The target was a Nudix hydrolase domain-containing protein.

Target sequence: MKPIRNSAKAVIMRNHHILLTKNVDHLGDFYLFPGGGQEKGETLVQAVIRECQEEIGRKVEVRDLLHVREYIGSNHEFAEWDSDVHQVEFYFECSLADAGDTFLGHNPDEYQVGVEWIDLSALDEIRVYPRSLVKPLQDKAARPVVCYVGDTN

Starting antibody Fv, with heavy (HC) and light (LC) chains each numbered sequentially: VH: EVKLEESGGGLVQAGGSMKLSCVASGFIFSNAIMNWVRQSPEKGLEWVAEILNKFRNYATHYAESVKGRFSISRDDSRSTVYLQMNNLRAEDTGIYYCTRGLLFRRYGMAYWGQGTSVTVSS VL: DIVLTQSPASLAVSPGQRATISCRPSESVDKSGWSYMNWFQQKPGQPPKLLIYAASSLRSGVPARFTGSGSGTDFSLNIHPMEEDDIAMYFCQQSLRRPATFGGGTKLEIK

The two are predicted to dock like this:
């Protein structure tokens, strides 16, 4: 049985687009927020900075915590592989240090095939995880009302 | 359902050449990272080569023991990965398996072909 | 390359008893709270079959008598109770660093 883990994720938005990692599986493309697991001795802010450098090859400035969600793998569509996984995921507003569009920090051992700017209006039309963040992000005029969003994917 | 089927093995003299094929089905092949892994009684299981997908410019990597002699390639239109083996040595003898790359590194290597046997005689 | 030292090379266990196989990587295979250690079973004439991934996660369809444990540089596969169907070769594999590497194998037999 695996312990509950913490993960830090980046919400990077610019010009009505959000920056997501593009991944592929047997069903096609799916999109995730840049980020990954917290290591012992790191703060969550340090983890999201490190993970962005690793996954998208970019330095980020970390701002406010926007959302917290849990991922209880046995309850979701990847349960065949994730049935013993439980993560608490922390979603921070982040910005890129510059306006460049080059992203070179792919994780070589995953089916991550790219890093893309996705139009916020198109999020309903793609496989993005967690889905519970789609509406809050699309409603860019509203402040986040609910920080903790529960077990979602 | 994922299926991987290797072919092209057999008997070859040392210094000779041989080309292996692996036909894949049950997944979007052009998205996949493909590998060759070999097995011999003397050295056990050894990773041999990988070829990345089109989004990573079909980059290739090789085990040091085969670098310069083996070449991995793919034809996405035929869902096939190849291993061209040149200047074969006795230590290249073994069963060669085709495998699909990991979705995430924390997942295991679950998808293997049945293997094709290669025997290099001296 | 990360060298995996697997022990014992051969093990005979009575039915119903416990079999334990050790795998020790030459450096830690942990990153970001995950252990990148996998275990395979191989019967004659067959490809390796994945049993355990991420040190302790059981592959779908694998019996619960197989248990993986450990972290860092010290991992084990436990089979309890031992059954005749478990006679096979067993291999550990690390998937953290390229190239992926395998242990030398353990032959498991009925005593």
């Amino acid at each position: 049985m695996k312990p509950i883990r913490n993960s830090a994720k980046a919400v990077i938005m610019r010009n009505h687009h959000i920056l997501l990692t593009k991944n592929v599986d047997h069903l096609g493309d799916f999109y995730l927020f840049p980020g990954g697991g917290q290591e012992k001795g790191e703060t969550l802010v340090q983890a999201v900075i490190r993970e962005c450098q690793e996954e998208i090859g970019r330095k980020v400035e970390v701002r406010d915590l926007l959302h917290v969600r849990e991922y209880i793998g046995s309850n979701h569509e990847f349960a065949e592989w994730d049935s013993d996984v439980h993560q608490v995921e922390f979603y921070f507003e982040c910005s890129l240090a510059d306006a460049g569009d080059t992203f070179l920090g792919h994780n070589p051992d995953e089916y991550q095939v790219g890093v893309e700017w996705i139009d916020l209006s198109a999020l309903d039309e793609i496989r993005v995880y967690p889905r519970s963040l789609v509406k809050p992000l699309q409603d860019k005029a509203a402040r986040p009302v609910v920080c903790y969003v529960g077990d979602t994917n | 359902e994922v299926k991987l089927e290797e072919s092209g093995g057999g008997l070859v003299q040392a210094g000779g050449s041989m080309k292996l094929s692996c036909v894949a089905s049950g997944f979007i092949f052009s998205n996949a990272i493909m590998n060759w892994v070999r097995q011999s009684p003397e050295k056990g299981l050894e990773w041999v080569a990988e070829i990345l997908n089109k989004f990573r410019n079909y980059a290739t990597h090789y085990a040091e023991s085969v670098k310069g002699r083996f070449s991995i390639s793919r034809d996405d239109s035929r869902s096939t990965v190849y291993l061209q083996m040149n200047n074969l040595r006795a230590e290249d003898t073994g069963i060669y398996y085709c495998t699909r790359g990991l979705l995430f590194r924390r997942y295991g290597m679950a998808y293997w072909g049945q293997g094709t046997s290669v025997t290099v005689s001296s | 390359d990360i060298v995996l030292t697997q022990s014992p090379a051969s093990l005979a266990v009575s039915p119903g008893q416990r079999a334990t196989i050790s795998c020790r990587p030459s450096e830690s295979v942990d990153k970001s709270g995950w252990s990148y250690m996998n275990w395979f079973q191989q019967k004659p004439g067959q490809p390796p079959k994945l049993l355990i991934y991420a040190a302790s996660s059981l592959r779908s369809g694998v019996p619960a008598r197989f248990t993986g444990s450990g972290s860092g540089t010290d991992f084990s596969l436990n089979i309890h109770p031992m059954e005749e169907d478990d006679i096979a070769m067993y291999f550990c594999q690390q998937s953290l660093r390229r190239p992926a590497t395998f242990g030398g194998g353990t032959k498991l037999e009925i005593k």

All structures and binding effects described here were predicted by computation, and none was measured.

## Variant 1: HC positions 102 and 103

HC Leu102Gly + Leu103Gly raised predicted affinity and became the working design. In CDR-H3, Leu102 had been peripheral, whereas Leu103 had rested against target Asp25, Phe30 and Tyr111. The glycines made only faint contact, and LC Leu50 and Arg59 lost interactions with target Trp81 and Glu80, respectively. However, the HC Arg105 backbone gained a hydrogen bond to target Asp109. Added flexibility may have let the loop settle better, although neither mutation was tested alone.

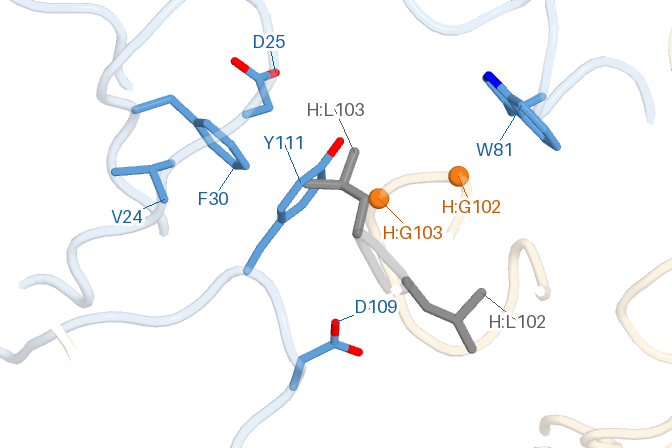
HC Leu102Gly + Leu103Gly near target Asp25, Phe30, Trp81 and Tyr111, with old side chains gray, new ones orange and target residues blue. Only one of the repeated predictions is pictured each time, with dashes for its possible hydrogen bonds; the text goes by what most predictions agree on, which may be fewer bonds.

## Variant 2: LC position 54

LC Ala54Trp was a poorer predicted binder than the working design. This CDR-L2 residue kept its backbone hydrogen bond to target Lys2 and added packing against Lys2 and Val85. Yet HC Arg106 and Tyr107 lost contacts with target Asp82, and the HC Arg105 backbone bond disappeared, suggesting that the bulky ring shifted the interface.

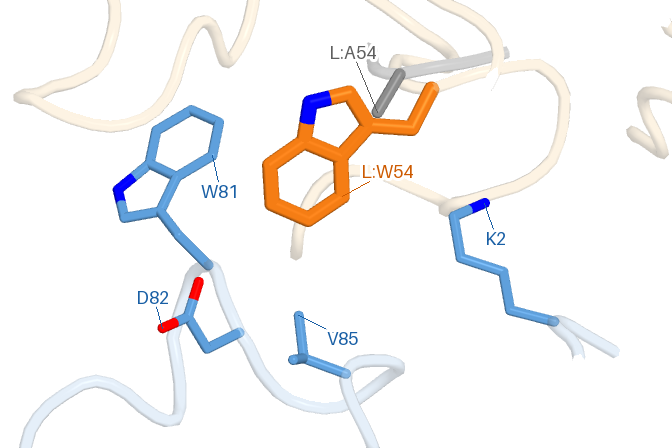
LC Ala54Trp with target Lys2, Trp81, Asp82 and Val85.

## Variant 3: HC position 30

HC Ser30Glu left predicted affinity essentially unchanged and was not retained. Neither side chain at this CDR-H1 position engaged the target consistently, so the new charge apparently had no partner.

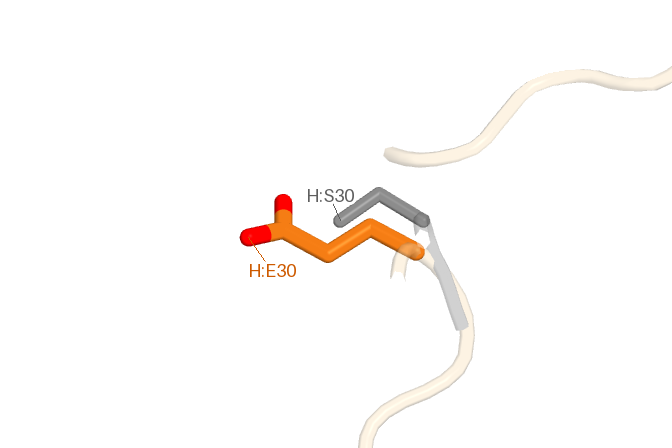
HC Ser30Glu, with no target residue close enough to be drawn.

## Variant 4: HC position 56

With HC Arg56Leu, predicted affinity stayed about level, and arginine was kept. It had only skirted target Pro108, Asp109, Glu110 and Gln112 from CDR-H2, and leucine merely grazed Gln112. HC Ile33 packing against target Glu110 and the HC Arg105 backbone bond were lost without evident cost.

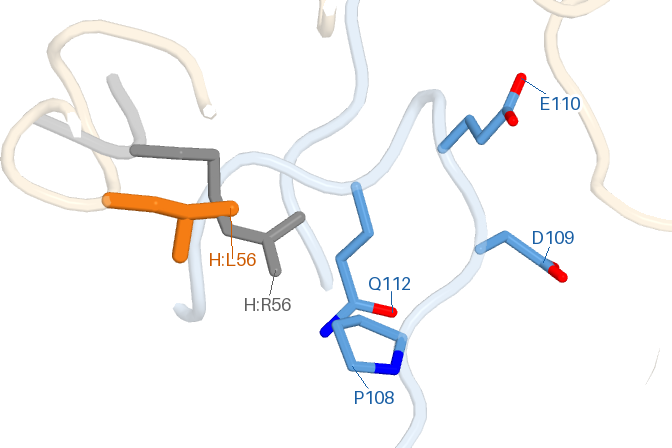
HC Arg56Leu with target Pro108, Asp109, Glu110 and Gln112.

## Variant 5: LC position 33

LC Gly33Tyr was expected to reduce affinity. Where the CDR-L1 glycine had hardly met the target, tyrosine lay against Arg5 and Gly37, but neighboring LC Ser32 lost its backbone hydrogen bond to target Glu39. The ring probably disturbed a closely fitted loop.

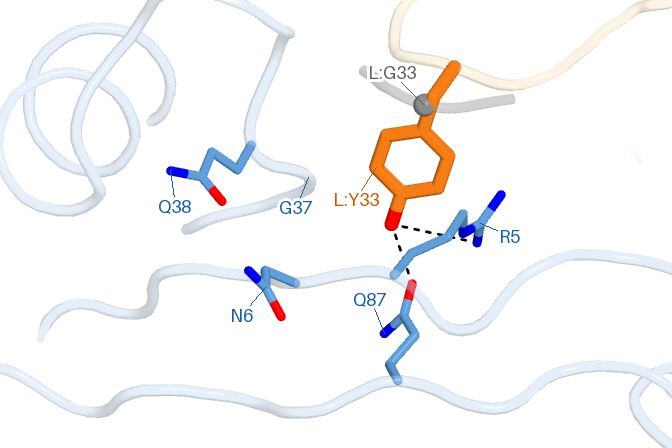
LC Gly33Tyr with target Arg5, Gly37 and Gln38.

## Variant 6: HC position 107

Predicted affinity fell sharply with HC Tyr107Trp. The CDR-H3 tyrosine had contacted target Trp81 and Asp82 and hydrogen-bonded to the latter, whereas tryptophan retained only Trp81. HC Arg105 replaced Arg106 as the salt-bridge partner of Asp82 and lost its backbone bond to target Asp109. Tyrosine's size and hydroxyl thus seemed to help position the loop.

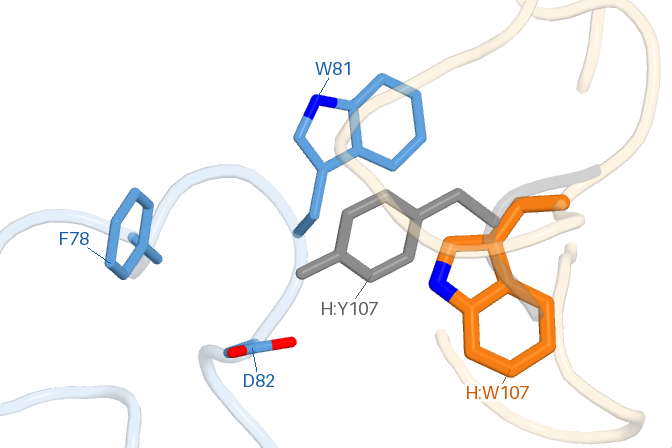
HC Tyr107Trp with target Phe78, Trp81 and Asp82.

## Variant 7: LC position 34

LC Trp34Glu lowered predicted affinity. The CDR-L1 tryptophan had spanned target Lys2, Arg5 and Val85, while glutamate reached only Arg5, forming a salt bridge. LC Ser57 also lost its hydrogen bond to Lys2, which now lay near the like-charged HC Arg106. An ion pair was apparently no substitute for broad aromatic coverage.

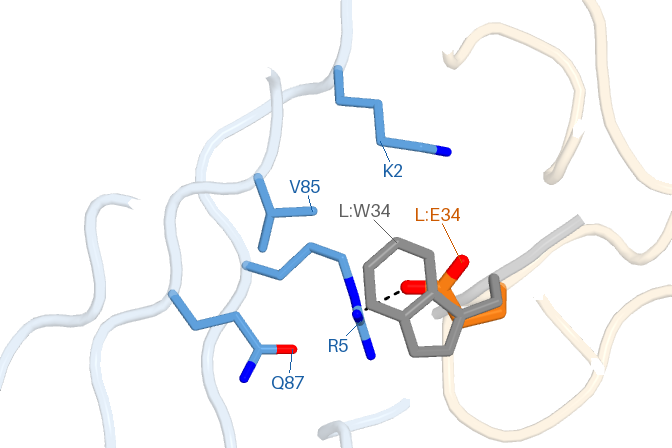
LC Trp34Glu with target Lys2, Arg5 and Val85.

## Variant 8: HC position 103

HC Gly103Val gave a poorer predicted binder. Valine restored the packing against target Asp25, Phe30 and Tyr111 that the original leucine had made, so the contacts did not explain the decline. Together with variant 1, this suggested that backbone freedom mattered more here than hydrophobic contact.

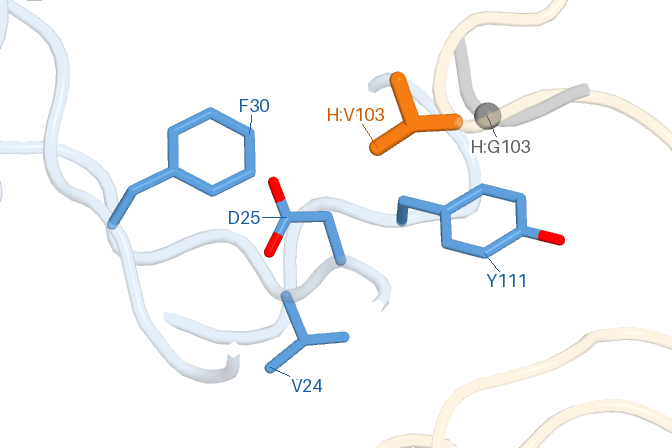
HC Gly103Val with target Asp25, Phe30 and Tyr111.

## Variant 9: LC position 32

For LC Ser32Tyr, predicted affinity fell. This CDR-L1 serine had hydrogen-bonded to target Arg5 and Glu39 through its backbone and to Arg50 and Glu51 through its hydroxyl. Tyrosine only brushed Arg5, and the salt bridge from LC Lys31 to target Glu54 was lost. The ring was probably too large for this polar site.

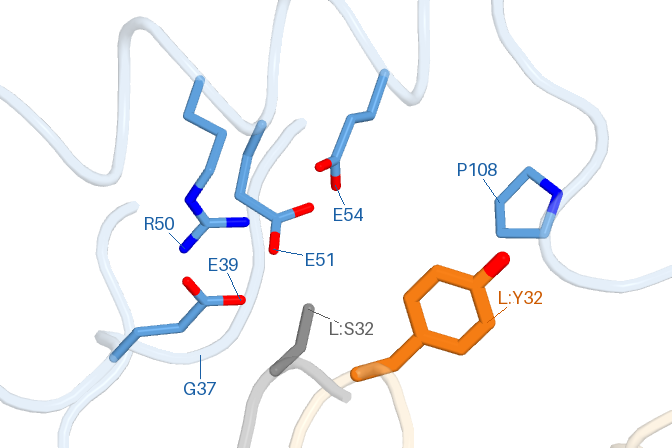
LC Ser32Tyr with target Glu39, Arg50, Glu51 and Glu54.

## Variant 10: LC positions 33 and 57

LC Gly33Ile + Ser57Thr was a much poorer predicted binder. Isoleucine leaned on target Arg5, while LC Ser32 lost its hydrogen bonds to Arg5, Glu39 and Glu51. In CDR-L2, threonine preserved the serine's bond to target Lys2 but made only packing contact with Asp84, formerly a hydrogen-bond partner. The disruption of Ser32 echoed variant 5, although either mutation could have contributed to the decline.

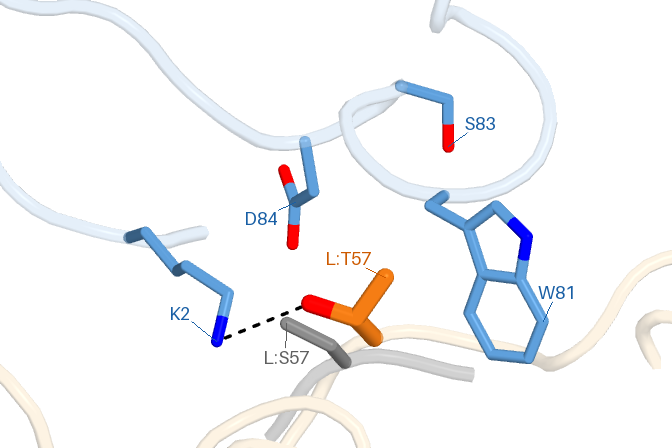
LC Ser57Thr with target Lys2, Ser83 and Asp84.

## Variant 11: HC position 102 and LC position 57

HC Gly102Asp + LC Ser57Gly was expected to reduce affinity greatly. The complex could not be modelled reliably, leaving the new contacts unknown. Gly102 had lain at the edge of target Trp81 and Tyr111, and Ser57 had bonded to Lys2 and Asp84. A charge beside aromatic rings, the missing hydroxyl, or both might have been responsible.

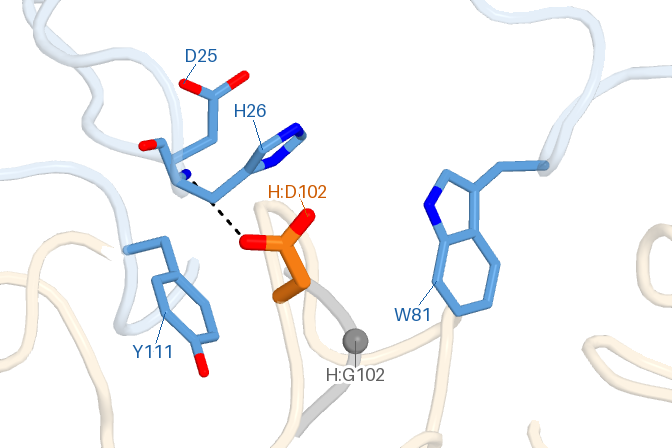
HC Gly102Asp with target Asp25, His26, Trp81 and Tyr111.

## Variant 12: HC positions 55 and 110

Predicted affinity fell with HC Phe55Leu + Ala110Gly. In CDR-H2, leucine preserved the phenylalanine's contacts with target Val24 and Val113, while in CDR-H3, glycine largely gave up the alanine's contact with Trp81. HC Arg105 exchanged its backbone bond to target Asp109 for a salt bridge. Reduced nonpolar surface at either site was a plausible cause.

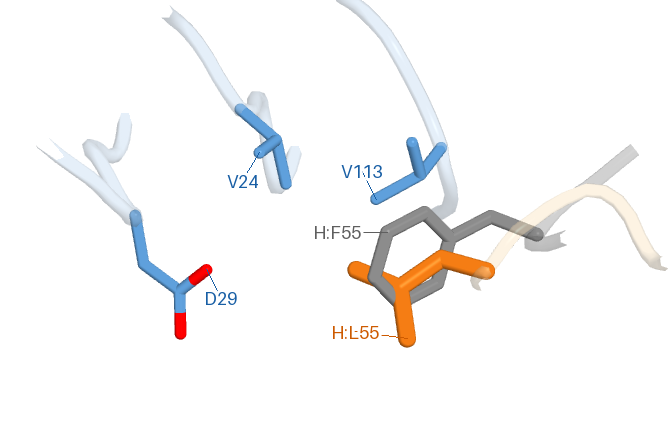
HC Phe55Leu with target Val24, Asp29 and Val113.

## Variant 13: LC position 56

LC Ser56Lys made a poorer predicted binder. The CDR-L2 serine's hydrogen bond to target Lys2 gave way to simple packing, and LC Trp34 and Ala54 both lost their hold on Lys2. A long, positive side chain probably displaced the like-charged target lysine.

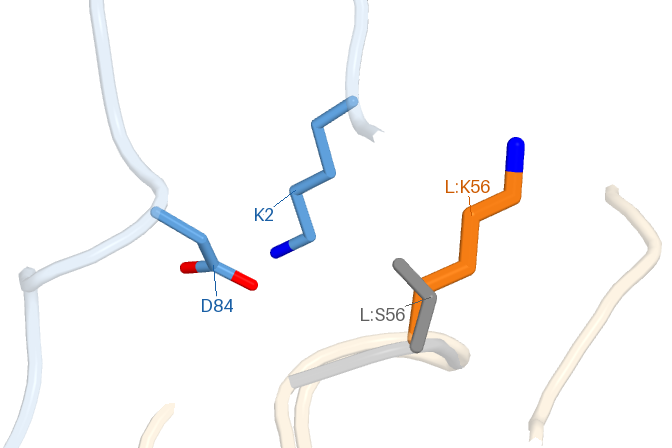
LC Ser56Lys with target Lys2 and Asp84.

## Variant 14: HC position 111 and LC position 54

HC Tyr111Thr + LC Ala54Ser lowered predicted affinity markedly. The CDR-H3 tyrosine's faint contact with target Trp81 vanished, while serine kept the alanine's backbone bond to target Lys2. HC Tyr107 lost its packing against target Asp82, but LC Arg59 regained a salt bridge to Glu80. These modest changes did not account for so large a fall, and neither mutation could be singled out.

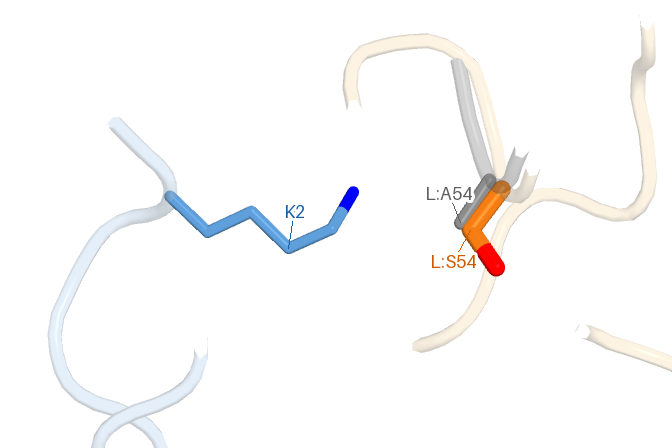
LC Ala54Ser with target Lys2.

## Variant 15: HC position 103 and LC position 34

HC Gly103Pro + LC Trp34Leu yielded a far poorer predicted binder, with no dependable model of the complex. Proline would stiffen CDR-H3 where glycine had loosely adjoined target Asp109, Glu110 and Tyr111. Leucine would offer less surface to target Lys2, Arg5 and Val85 than tryptophan had. Both ideas fitted variants 7 and 8, but their contributions could not be separated.

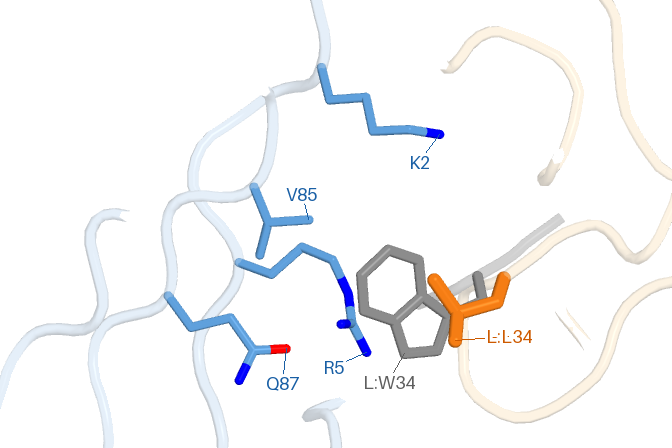
LC Trp34Leu with target Lys2, Arg5 and Val85.

## Variant 16: HC position 33

With HC Ile33Asn, predicted affinity rose, and the mutation joined the working design. The CDR-H1 isoleucine had pressed against target Glu110, which asparagine scarcely reached. No new bond explained the gain, though removing a hydrophobic group from beside a carboxylate may have left that charge better solvated.

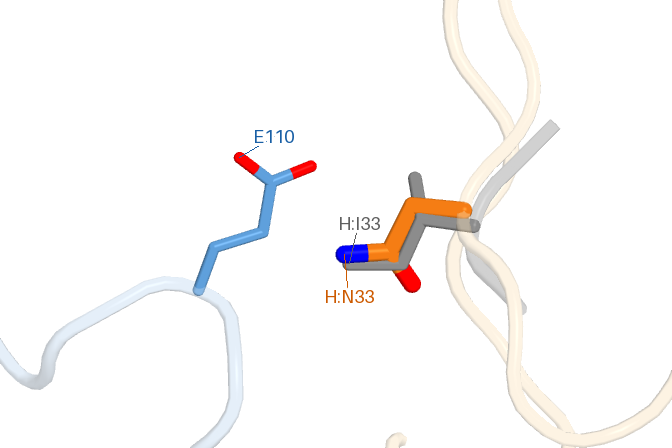
HC Ile33Asn with target Glu110.

## Variant 17: HC position 104

HC Phe104Leu was expected to reduce affinity relative to the updated working design. The CDR-H3 phenylalanine had nestled against target Phe30, Leu32 and Asp109, whereas leucine contacted Tyr111 instead. The flat aromatic ring apparently suited this largely hydrophobic patch better.

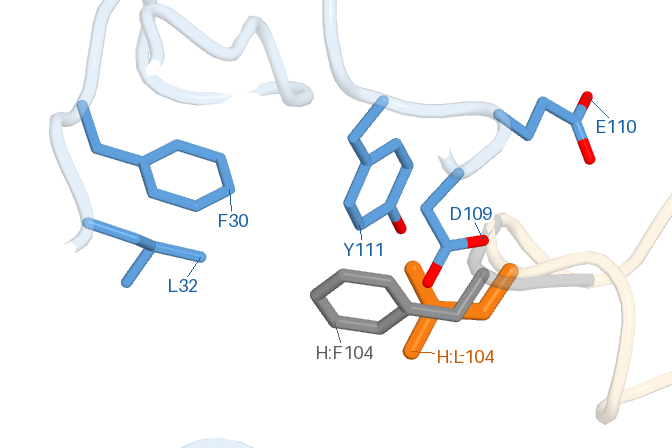
HC Phe104Leu with target Phe30, Leu32, Asp109 and Tyr111.

## The final design and the target's preferences

The best design was variant 16, carrying HC Ile33Asn + Leu102Gly + Leu103Gly. It was a far better predicted binder than the starting antibody, and its interface was modelled with confidence.

Final sequence: VH: EVKLEESGGGLVQAGGSMKLSCVASGFIFSNANMNWVRQSPEKGLEWVAEILNKFRNYATHYAESVKGRFSISRDDSRSTVYLQMNNLRAEDTGIYYCTRGGGFRRYGMAYWGQGTSVTVSS VL: DIVLTQSPASLAVSPGQRATISCRPSESVDKSGWSYMNWFQQKPGQPPKLLIYAASSLRSGVPARFTGSGSGTDFSLNIHPMEEDDIAMYFCQQSLRRPATFGGGTKLEIK

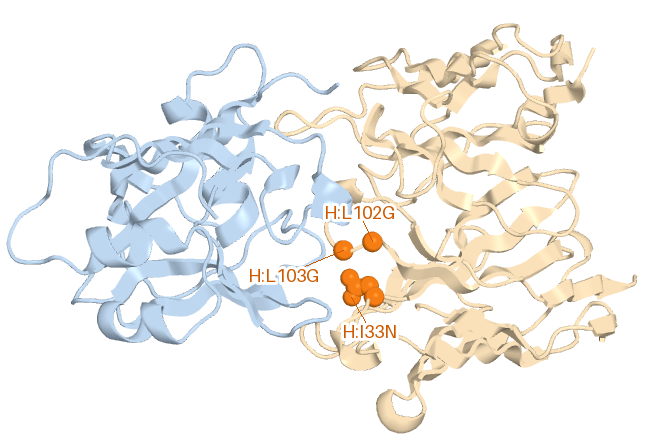
The whole final complex, with the target pale blue, the binder pale orange and side chains that differ from the start as orange spheres.

The predictions favored aromatic residues at the main packing sites: HC Phe104 against target Phe30 and Leu32, HC Tyr107 against Trp81 and Asp82, and LC Trp34 across Lys2, Arg5 and Val85. HC Arg105 and Arg106 complemented the acidic target residues Asp109 and Asp82, although neither was mutated.

Small residues were preferred around the polar sites. LC Ser32, beside Gly33, bonded to target Arg5, Glu39, Arg50 and Glu51, while LC Ala54, Ser56 and Ser57 held target Lys2. On the HC, the predictions favored glycines at positions 102 and 103 and a polar asparagine at position 33, near target Glu110.

They disfavored bulk at LC positions 32, 33 and 54, positive charge at LC position 56, and replacement of the three aromatic anchors. Extra contact alone was a poor guide: LC Leu50 regained target Trp81 in many poorer predicted binders, and new packing often coincided with the loss of established hydrogen bonds.